Minibinder substitutions against hydrogenase maturation factor HypA

The target is HypA from Planctomycetales, a member of a family that helps deliver nickel to hydrogenases.

Target sequence: MHEMSLVQSLLGQVEALMREQQAESVVSIRVSVGRFSGVEPELFRSGYDTVVGLTPVRGAELELVDVPLESRCRACGRRFVHEQFRFECPSCRSRELDVERGEELILDSVTLEQAEESAVG

The starting design is a 92-residue minibinder: SEEAYEVLKEVFKGVLVVELAPYEGGMYYIPLANLWRYYMEVLGGEIDEEILRLVEEYRRTEDPEEKRRIRRRLYRLVLRRYRERRRRRRRQ

In silico complex, binder last:
């Protein structure tokens, strides 16, 4: 399953951060899911819930943030959120657009609880 | 209250928030910081009624297992407040 592969990759990144920061547990993980990323949020969460308990990340809350497609118009500089499948600037109707958000799945944030020995106040 | 502040400082002693941002060629951390200190000192955070209720529940609870559960609830609540304030600051 495509989403399961991404879940495993996410958990690998979080586990690396745990090692770097000498964390004993993870409190929360925040992931942005672009609407045009090819990732179905419910399948991603289901995959996460299926495997996380077998890892050091167990018990971490998963926060998924829906990110709509957003572009900047090359002609006029207007930034906008696309309505459905409209691919033109709402101000000048140019189709010369730079997509800035909405195409990727991104690990935004991890909140960790450090082991007591490693805690630095 | 000052009592609540001292409890929260202790509860959050080892709690780090790691923010990740892409850049050309990799990822980097901004911030990597103690959640409570950043919330209070950088974001101008407050101890609201919901936080106070959990602090009081934490203080009156004697069972270590229950206290640990309340600590995790406090972590998540303060993190939510942190994200709310951080979002407002970035939009400015």
């Amino acid at each position: 399953m495509h989403e399961m592969s991404l879940v495993q990759s996410l958990l690998g990144q979080v586990e690396a951060l745990m090692r770097e920061q000498q964390a004993e547990s993870v409190v929360s993980i925040r992931v942005s899911v672009g609407r045009f990323s090819g990732v179905e949020p419910e399948l991603f969460r289901s995959g996460y819930d299926t495997v996380v308990g077998l890892t050091p990340v167990r018990g971490a809350e998963l926060e998924l943030v829906d990110v709509p497609l957003e572009s900047r118009c090359r002609a006029c500089g207007r930034r906008f959120v696309h309505e459905q499948f409209r691919f033109e600037c709402p101000s000048c109707r140019s189709r010369e657009l730079d997509v800035e958000r909405g195409e990727e799945l991104i690990l935004d944030s991890v909140t960790l609880e450090q082991a007591e020995e490693s805690a630095v106040g | 209250s000052e009592e609540a502040y001292e409890v929260l400082k202790e509860v959050f002693k080892g709690v780090l928030v790691v923010e990740l941002a892409p850049y050309e060629g990799g990822m980097y951390y901004i911030p990597l910081a103690n959640l409570w200190r950043y919330y209070m000192e950088v974001l101008g955070g407050e101890i609201d009624e919901e936080i106070l209720r959990l602090v009081e529940e934490y203080r009156r609870t004697e069972d270590p297992e229950e206290k640990r559960r309340i600590r995790r609830r406090l972590y998540r609540l303060v993190l939510r407040r942190y994200r709310e304030r951080r979002r407002r600051r970035r939009r400015q």

The site comprises the target's strand from Ile106 to Gln114, neighbouring strands carrying Val27, Arg30, Glu61 and Glu63, and a helix carrying Leu17 and Gln21. The binder's first strand pairs with the target's through backbone hydrogen bonds at binder Leu16, Val18 and Leu20. Its fourth helix lays Arg72, Tyr75, Arg76, Leu79 and Arg83 across the target's sheet.

Every structure and binding effect described here is a computed prediction, not a measurement. Substitutions are always in the binder. Each mutant is built on the running best, and its substitutions are carried forward only if it improves on that design.

Mutant 1. With K13V, V17R and L20N, predicted engagement of the target wanes sharply. Binder Asn20 keeps the backbone pairing with target Asp108, but trades leucine's packing on target Leu107 for a hydrogen bond to that residue's backbone. Binder Val18 and Glu19 lose their bonds to target Ser109. Positions 13 and 17 have little target contact before or after, so the cost may lie in a disturbed strand pairing.

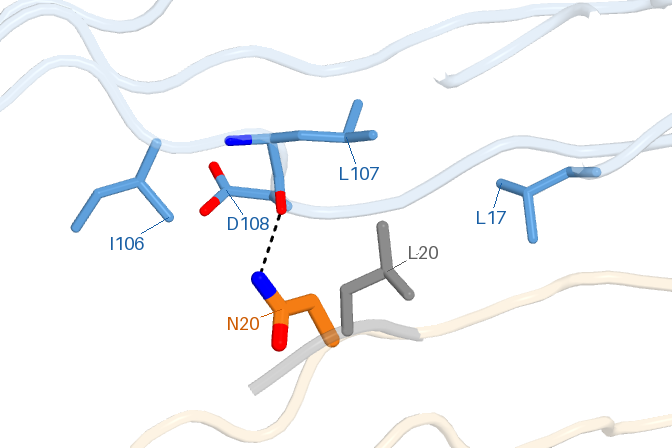
L20N beside target Leu17, Ile106, Leu107 and Asp108, with the old side chain gray, the new one orange and target residues blue. The close-ups each come from a single predicted structure, whose polar contacts are dashed; the discussion ignores those that don't recur across predictions.

Mutant 2. If V18I, Y75H and R83D are engineered into this binder, the target is expected to find it a looser partner. Binder Ile18 keeps its strand bonds and adds packing on target Leu112. On the helix, however, the smaller His75 gives up tyrosine's packing on target Val27 and Glu113 and its hydrogen bond to the latter. Binder Asp83 loses the salt bridge to target Glu63 and only grazes target Arg30, despite their opposite charges. The helix losses plausibly outweigh the strand's gain.

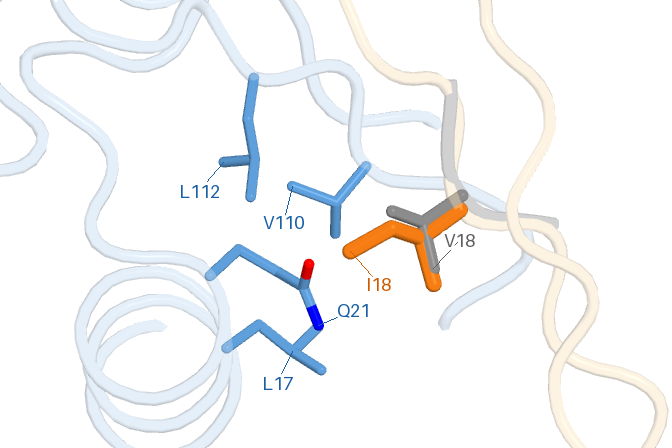
V18I with target Leu17, Gln21, Val110 and Leu112.

Mutant 3. The predicted affinity conferred by L20R, M27L and Y29P exceeds that of the running best. Binder Arg20 retains the pairing with target Asp108, packs on target Ile106 and hydrogen-bonds to the backbone of target Leu107. Arginine's long stem and polar tip may suit a spot that offers both kinds of contact. Binder Pro29 rests on target Gln21, where tyrosine reached target Leu17 and Glu20, and binder Val18 now packs on target Leu17 and Leu112. Binder Leu27 stays peripheral. All three substitutions are carried forward, with their individual shares unresolved.

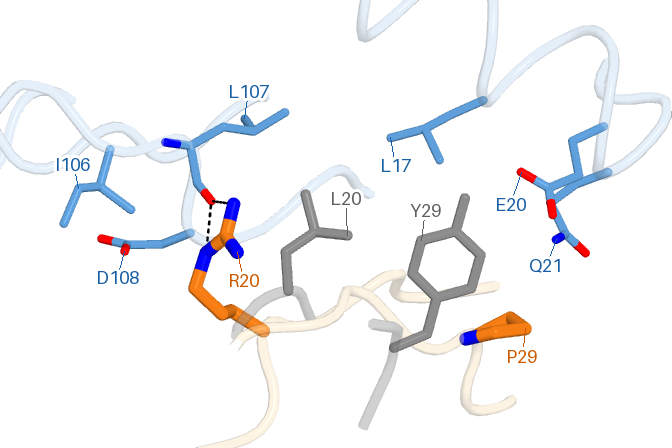
L20R and Y29P among target Leu17, Glu20, Gln21, Ile106, Leu107 and Asp108.

Mutant 4. Modelled engagement by the V17I, R20K, R72K variant falls steeply. Binder Ile17 gains packing on target Thr111, but Lys20 only brushes the target stretch from Ile106 to Asp108. Binder Lys72 still packs on target Val27, without arginine's hydrogen bonds to target Ser25 and the Val26 backbone or its salt bridge to target Glu113. Charge is conserved at both positions, which suggests that the reach and broad bonding surface of the guanidinium group matter.

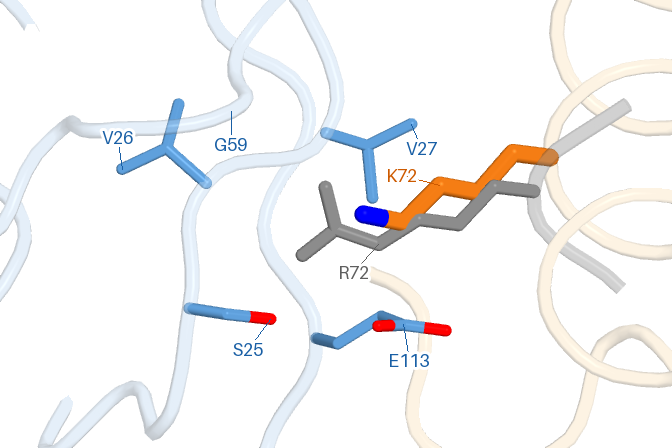
R72K with target Ser25, Val26, Val27, Gly59 and Glu113.

Mutant 5. Given L16K, L27V and L52E, the binder is predicted to be a much looser partner. Binder Lys16 keeps the backbone pairing with target Leu112 but leaves target Gln21 to bond with target Gln114. The pose shifts, and packing is lost between binder Val18 and target Leu112 and between binder Pro29 and target Gln21. Binder Val27 and Glu52 have no steady target contact, although a charge replacing Leu52 could unsettle the binder's own fold.

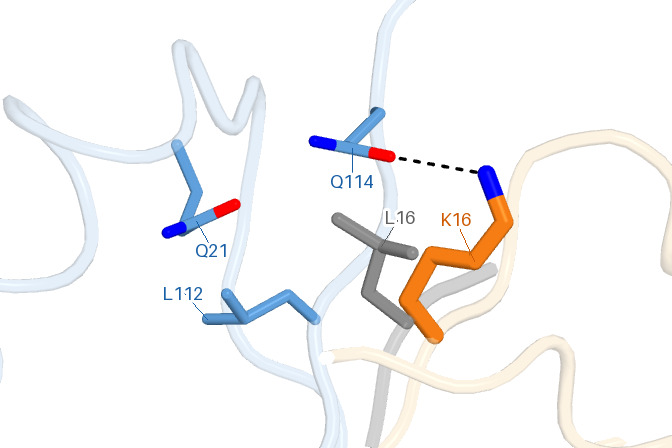
L16K with target Gln21, Leu112 and Gln114.

Mutant 6. The computed affinity conferred by L16E, L27D and R71P trails far behind that of the running best. The mutant finds no reliable placement on the target, so its contacts cannot be read. Acids replace binder Leu16, which packed on target Gln21, and binder Leu27, which lay near target Leu17, Leu107 and Asp108. Charge in these partly nonpolar surroundings may be costly, as may a proline within the fourth helix.

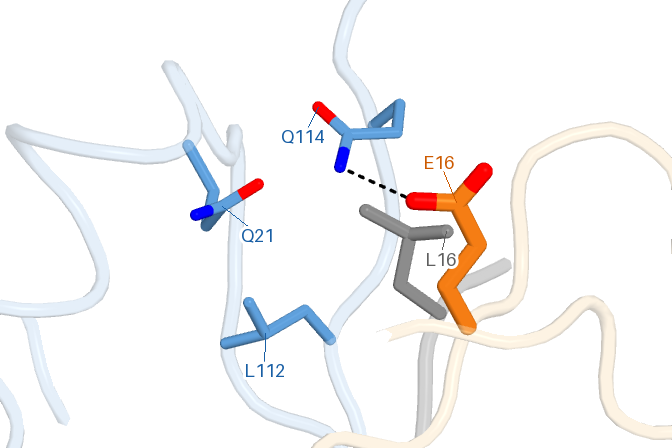
L16E with target Gln21, Leu112 and Gln114.

Mutant 7. With L27K, R71K and Y75R, predicted engagement drops greatly. Again the docking is too uncertain to interpret. Of the binder residues replaced, only Tyr75 had substantial contacts, covering target Val27 and bonding to target Glu113. Arginine could in principle pair with that glutamate, but may be a poor substitute for a ring lying over valine. The other two substitutions could also contribute.

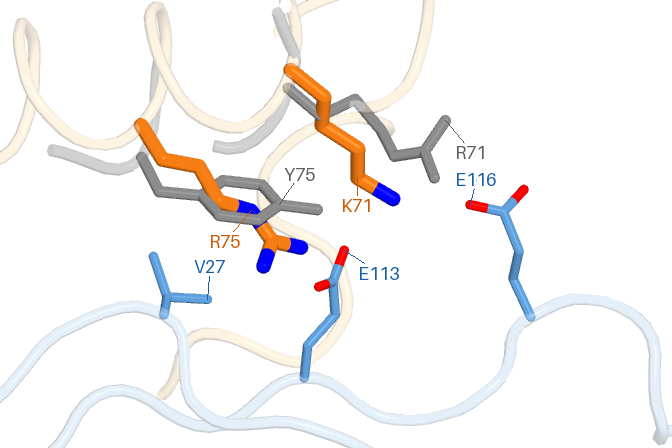
Y75R and R71K, laid onto the earlier design's pose, with target Val27, Glu113 and Glu116.

Mutant 8. If L16F, P29I and R68K are introduced, the target is expected to find a far looser partner. Binder Phe16 packs on target Gln114 instead of Gln21, and binder Ile29 makes only glancing contact with that same Gln21. Packing of binder Val18 on target Leu112 and of binder Arg20 on target Asp108 also disappears. Binder Lys68 gains a salt bridge to target Glu24, which apparently cannot offset the looser fit along the strand.

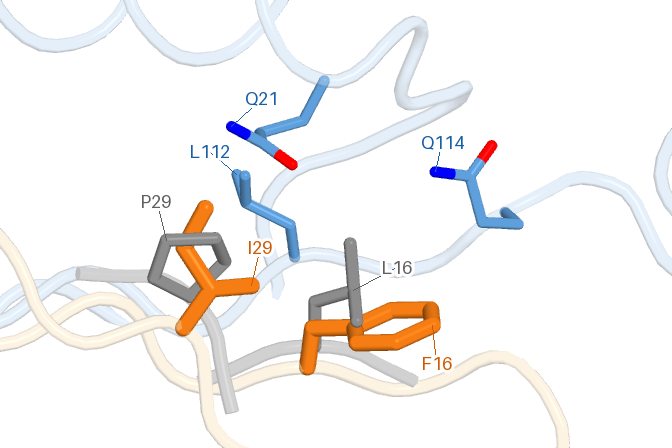
L16F and P29I with target Gln21, Leu112 and Gln114.

Mutant 9. The modelled affinity conferred by V18A, E19R and R83Y trails that of the running best. Binder Ala18 still touches target Leu17 and pairs with target Val110, but loses the packing on target Leu112 and the backbone bond to target Ser109. Alanine is both smaller and a poorer strand former than valine, which may explain this. Binder Arg19 is as marginal as the glutamate it replaces, while Tyr83 preserves arginine's contacts with target Arg30 and Ser109.

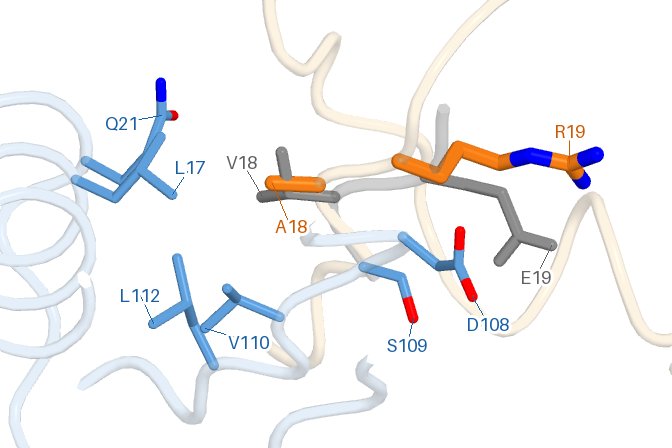
V18A and E19R with target Leu17, Gln21, Asp108, Ser109, Val110 and Leu112.

Mutant 10. Engagement by the V17A, V18A, Y75F variant is predicted to weaken greatly. Binder Ala18 now contacts only target Val110, losing target Leu17, Leu112 and Ser109, and binder Ala17 scarcely meets the target. Consecutive alanines probably make a less stable pairing strand. Binder Phe75 retains the ring packing on target Val27 and Glu113 but has no hydroxyl to bond with the glutamate.

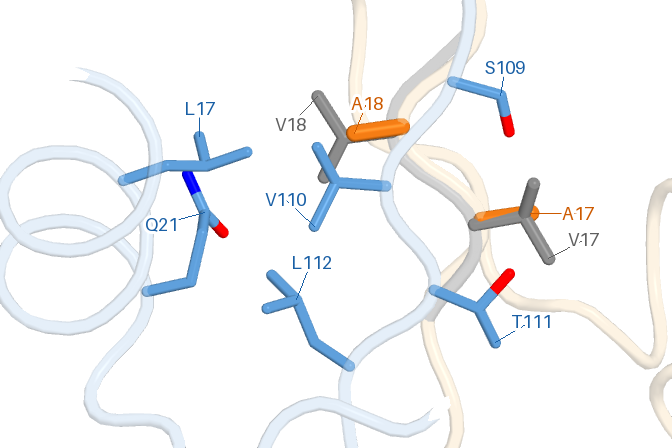
V18A and V17A with target Leu17, Gln21 and the strand from Ser109 to Leu112.

Mutant 11. With V15F, L16F and V18R built in, the binder is computed to be a far looser partner. No dependable pose emerges. All three substitutions enlarge side chains on the pairing strand, and binder Arg18 puts a charge where valine nestled against target Leu17 and Leu112. Crowding and charge burial are reasonable suspects, though neither can be confirmed.

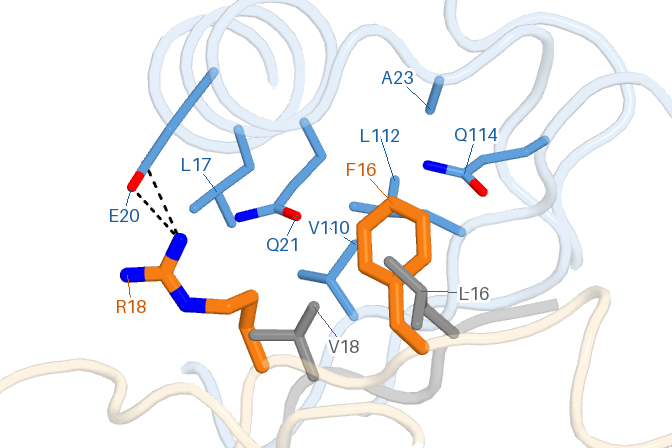
V18R and L16F with target Leu17, Glu20, Gln21, Ala23, Val110, Leu112 and Gln114.

Mutant 12. The predicted affinity conferred by L16V, L74I and L79P surpasses that of the running best. Binder Val16 keeps the pairing with target Leu112 and packs on target Gln114 instead of Gln21; its branched side chain may favor the strand conformation. Binder Ile74 is away from the interface, and Pro79, like the leucine before it, only skims target Thr111. The contacts do not explain the gain, since binder Val18 loses its packing on target Leu112, and binder Tyr75 and Arg83 lose their hydrogen bonds to target Glu113 and Ser109. All three substitutions are carried forward.

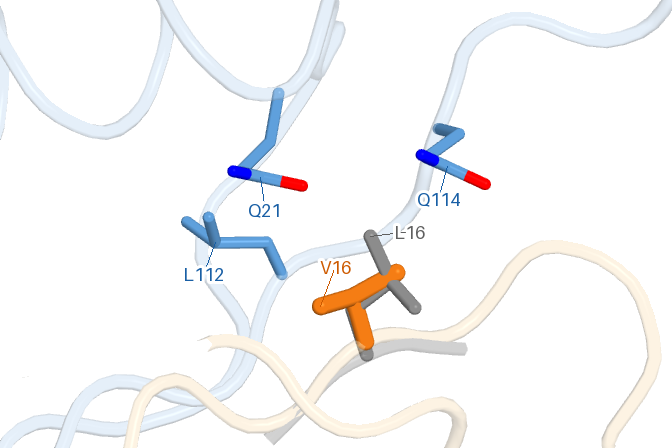
L16V with target Gln21, Leu112 and Gln114.

Mutant 13. With V17L, Y75F and R76K, modelled engagement wanes sharply. Local contacts change little: binder Leu17 stays marginal, Phe75 packs as tyrosine did, and Lys76 keeps the salt bridge to target Glu61, though not the packing. Binder Val18 and Glu19, however, lose their bonds to target Ser109, and binder Arg71 replaces Arg68 as a partner of target Glu113. The substitutions may act indirectly, by altering how the strand sits.

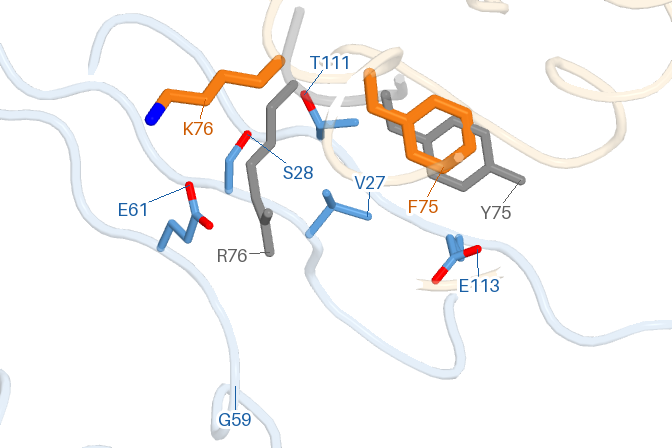
Y75F and R76K with target Val27, Ser28, Gly59, Glu61, Thr111 and Glu113.

Mutant 14. If V16I, E19L and R87L are installed, the target is expected to find the binder a looser partner. Binder Ile16 reaches target Gln21 as well as Gln114, and position 87 remains out of contact. Binder Leu19 cannot make glutamate's side-chain hydrogen bond to target Ser109, and the neighbouring backbone bond from binder Val18 goes too. Losing this polar attachment is a plausible cause of the decline.

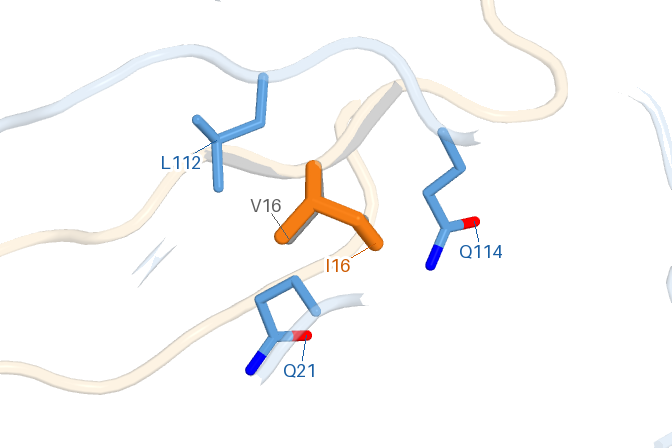
V16I with target Gln21, Leu112 and Gln114.

Mutant 15. The computed affinity conferred by V17L, R68N and Y75F falls far short of the running best. Binder Asn68 loses the salt bridge to target Glu113, Phe75 packs only on target Val27, and Arg72 lets go of target Ser25. Binder Leu17 remains marginal, and the bonds to target Ser109 vanish as in mutant 13. Both mutants share V17L and Y75F, which casts suspicion on that pair without separating them.

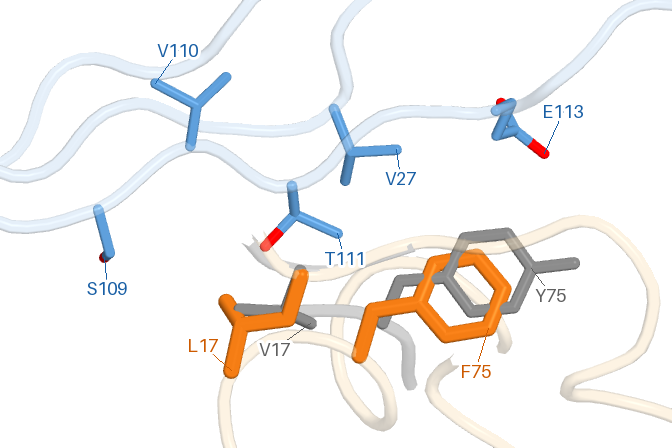
Y75F and V17L with target Val27, Ser109, Val110, Thr111 and Glu113.

Mutant 16. Predicted engagement by the V18S, R20M, R83W variant declines steeply. The complex has no trustworthy pose. Binder Ser18 removes the nonpolar bulk that met target Leu17, Met20 lacks arginine's polar tip for the backbone of target Leu107, and Trp83 brings a large ring to the position beside target Arg30. Weakening two positions on the pairing strand at once may be enough to dislodge it.

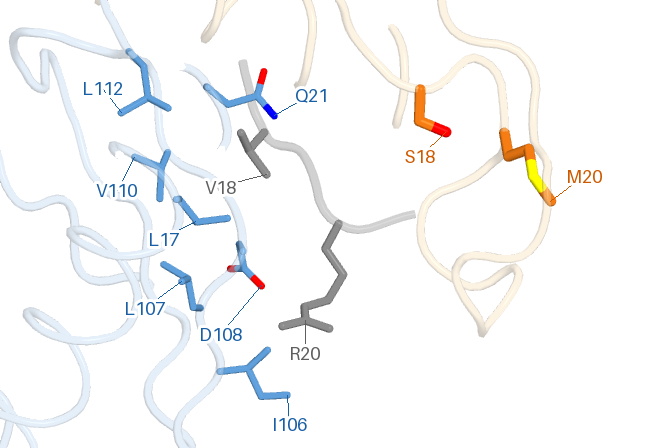
R20M and V18S, laid onto the earlier design's pose, with target Leu17, Gln21, Ile106, Leu107, Asp108, Val110 and Leu112.

Mutant 17. Carrying E19R, R72Q and R80Q, the binder is predicted to be a much looser partner. Binder Gln72 keeps only the packing on target Val27, losing target Ser25, Val26 and Glu113 just as lysine did. Binder Gln80 forfeits a salt bridge to target Glu61, and Arg19 loses the hydrogen bond to target Ser109. Neutral amides appear unable to replace arginines over this acidic surface.

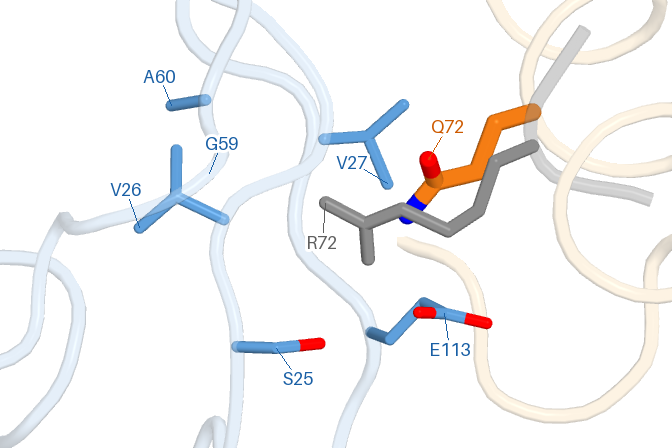
R72Q with target Ser25, Val26, Val27, Gly59, Ala60 and Glu113.

Mutant 18. The modelled affinity conferred by V16L, R20L and P29Y lies far below that of the running best. All three restore starting residues. Binder Leu16 turns from target Gln114 to Gln21, on which Tyr29 also packs, as proline did. Binder Leu20 packs along target Leu107 to Ser109 but loses target Ile106 and the bond to the Leu107 backbone, while binder Glu19 releases target Ser109. The result supports Val16, Arg20 and Pro29 as a group.

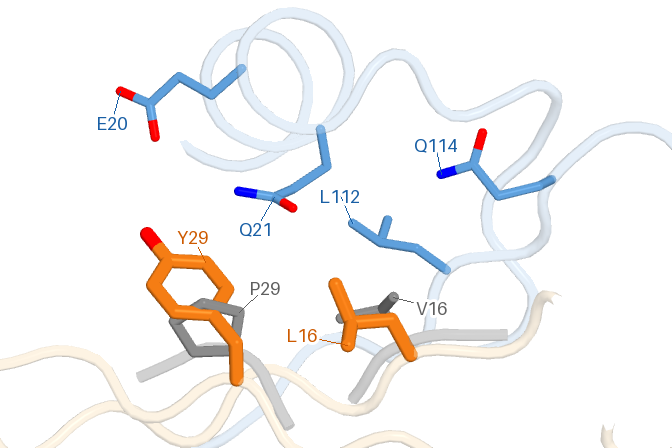
V16L and P29Y with target Glu20, Gln21, Leu112 and Gln114.

Mutant 12 is the best design overall, combining L16V, L20R, M27L, Y29P, L74I and L79P. Its predicted binding is far better than that of the starting design, and its interface is modelled with confidence.

Final sequence: SEEAYEVLKEVFKGVVVVERAPYEGGLYPIPLANLWRYYMEVLGGEIDEEILRLVEEYRRTEDPEEKRRIRRRIYRLVPRRYRERRRRRRRQ

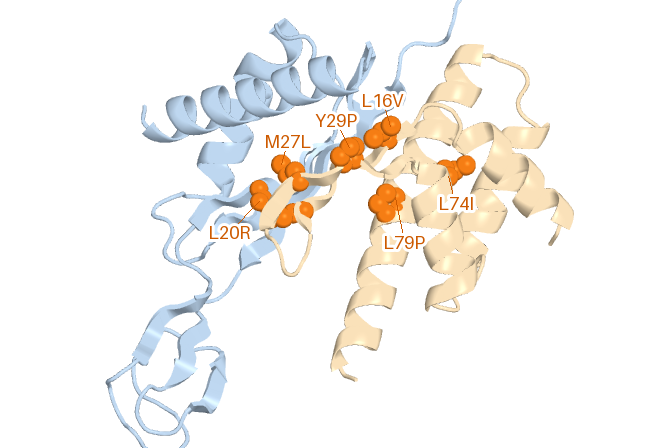
The final complex, with the target pale blue, the binder pale orange and side chains that differ from the start as orange spheres.

The predictions favor a binder that extends the target's sheet, pairing binder positions 14, 16, 18 and 20 with target Gln114, Leu112, Val110 and Asp108. Along this strand they favor compact valines at 16 to 18, with Val18 against target Leu17, then Glu19 to bond with target Ser109 and Arg20 to reach target Ile106 and the Leu107 backbone. Nearby, they favor leucine at binder position 27 and proline at 29, the latter against target Gln21.

On the binder's helix, they favor Arg72 bridging target Ser25, Val26 and Glu113, and Tyr75 lying over target Val27. Binder Arg68 pairs with target Glu113, Arg76 and Arg80 pair with target Glu61, and Arg83 packs on target Arg30 despite the like charge.

The predictions disfavor charged or aromatic residues at binder position 16, smaller or charged ones at 18, charges at 27, and replacement of Val17 or Tyr75. Lysine fares poorly in place of the interface arginines, and proline in the helix appears in both a gain and a loss. Because every mutant combines substitutions, these preferences are inferences from recurring patterns, and none is established for a single position alone.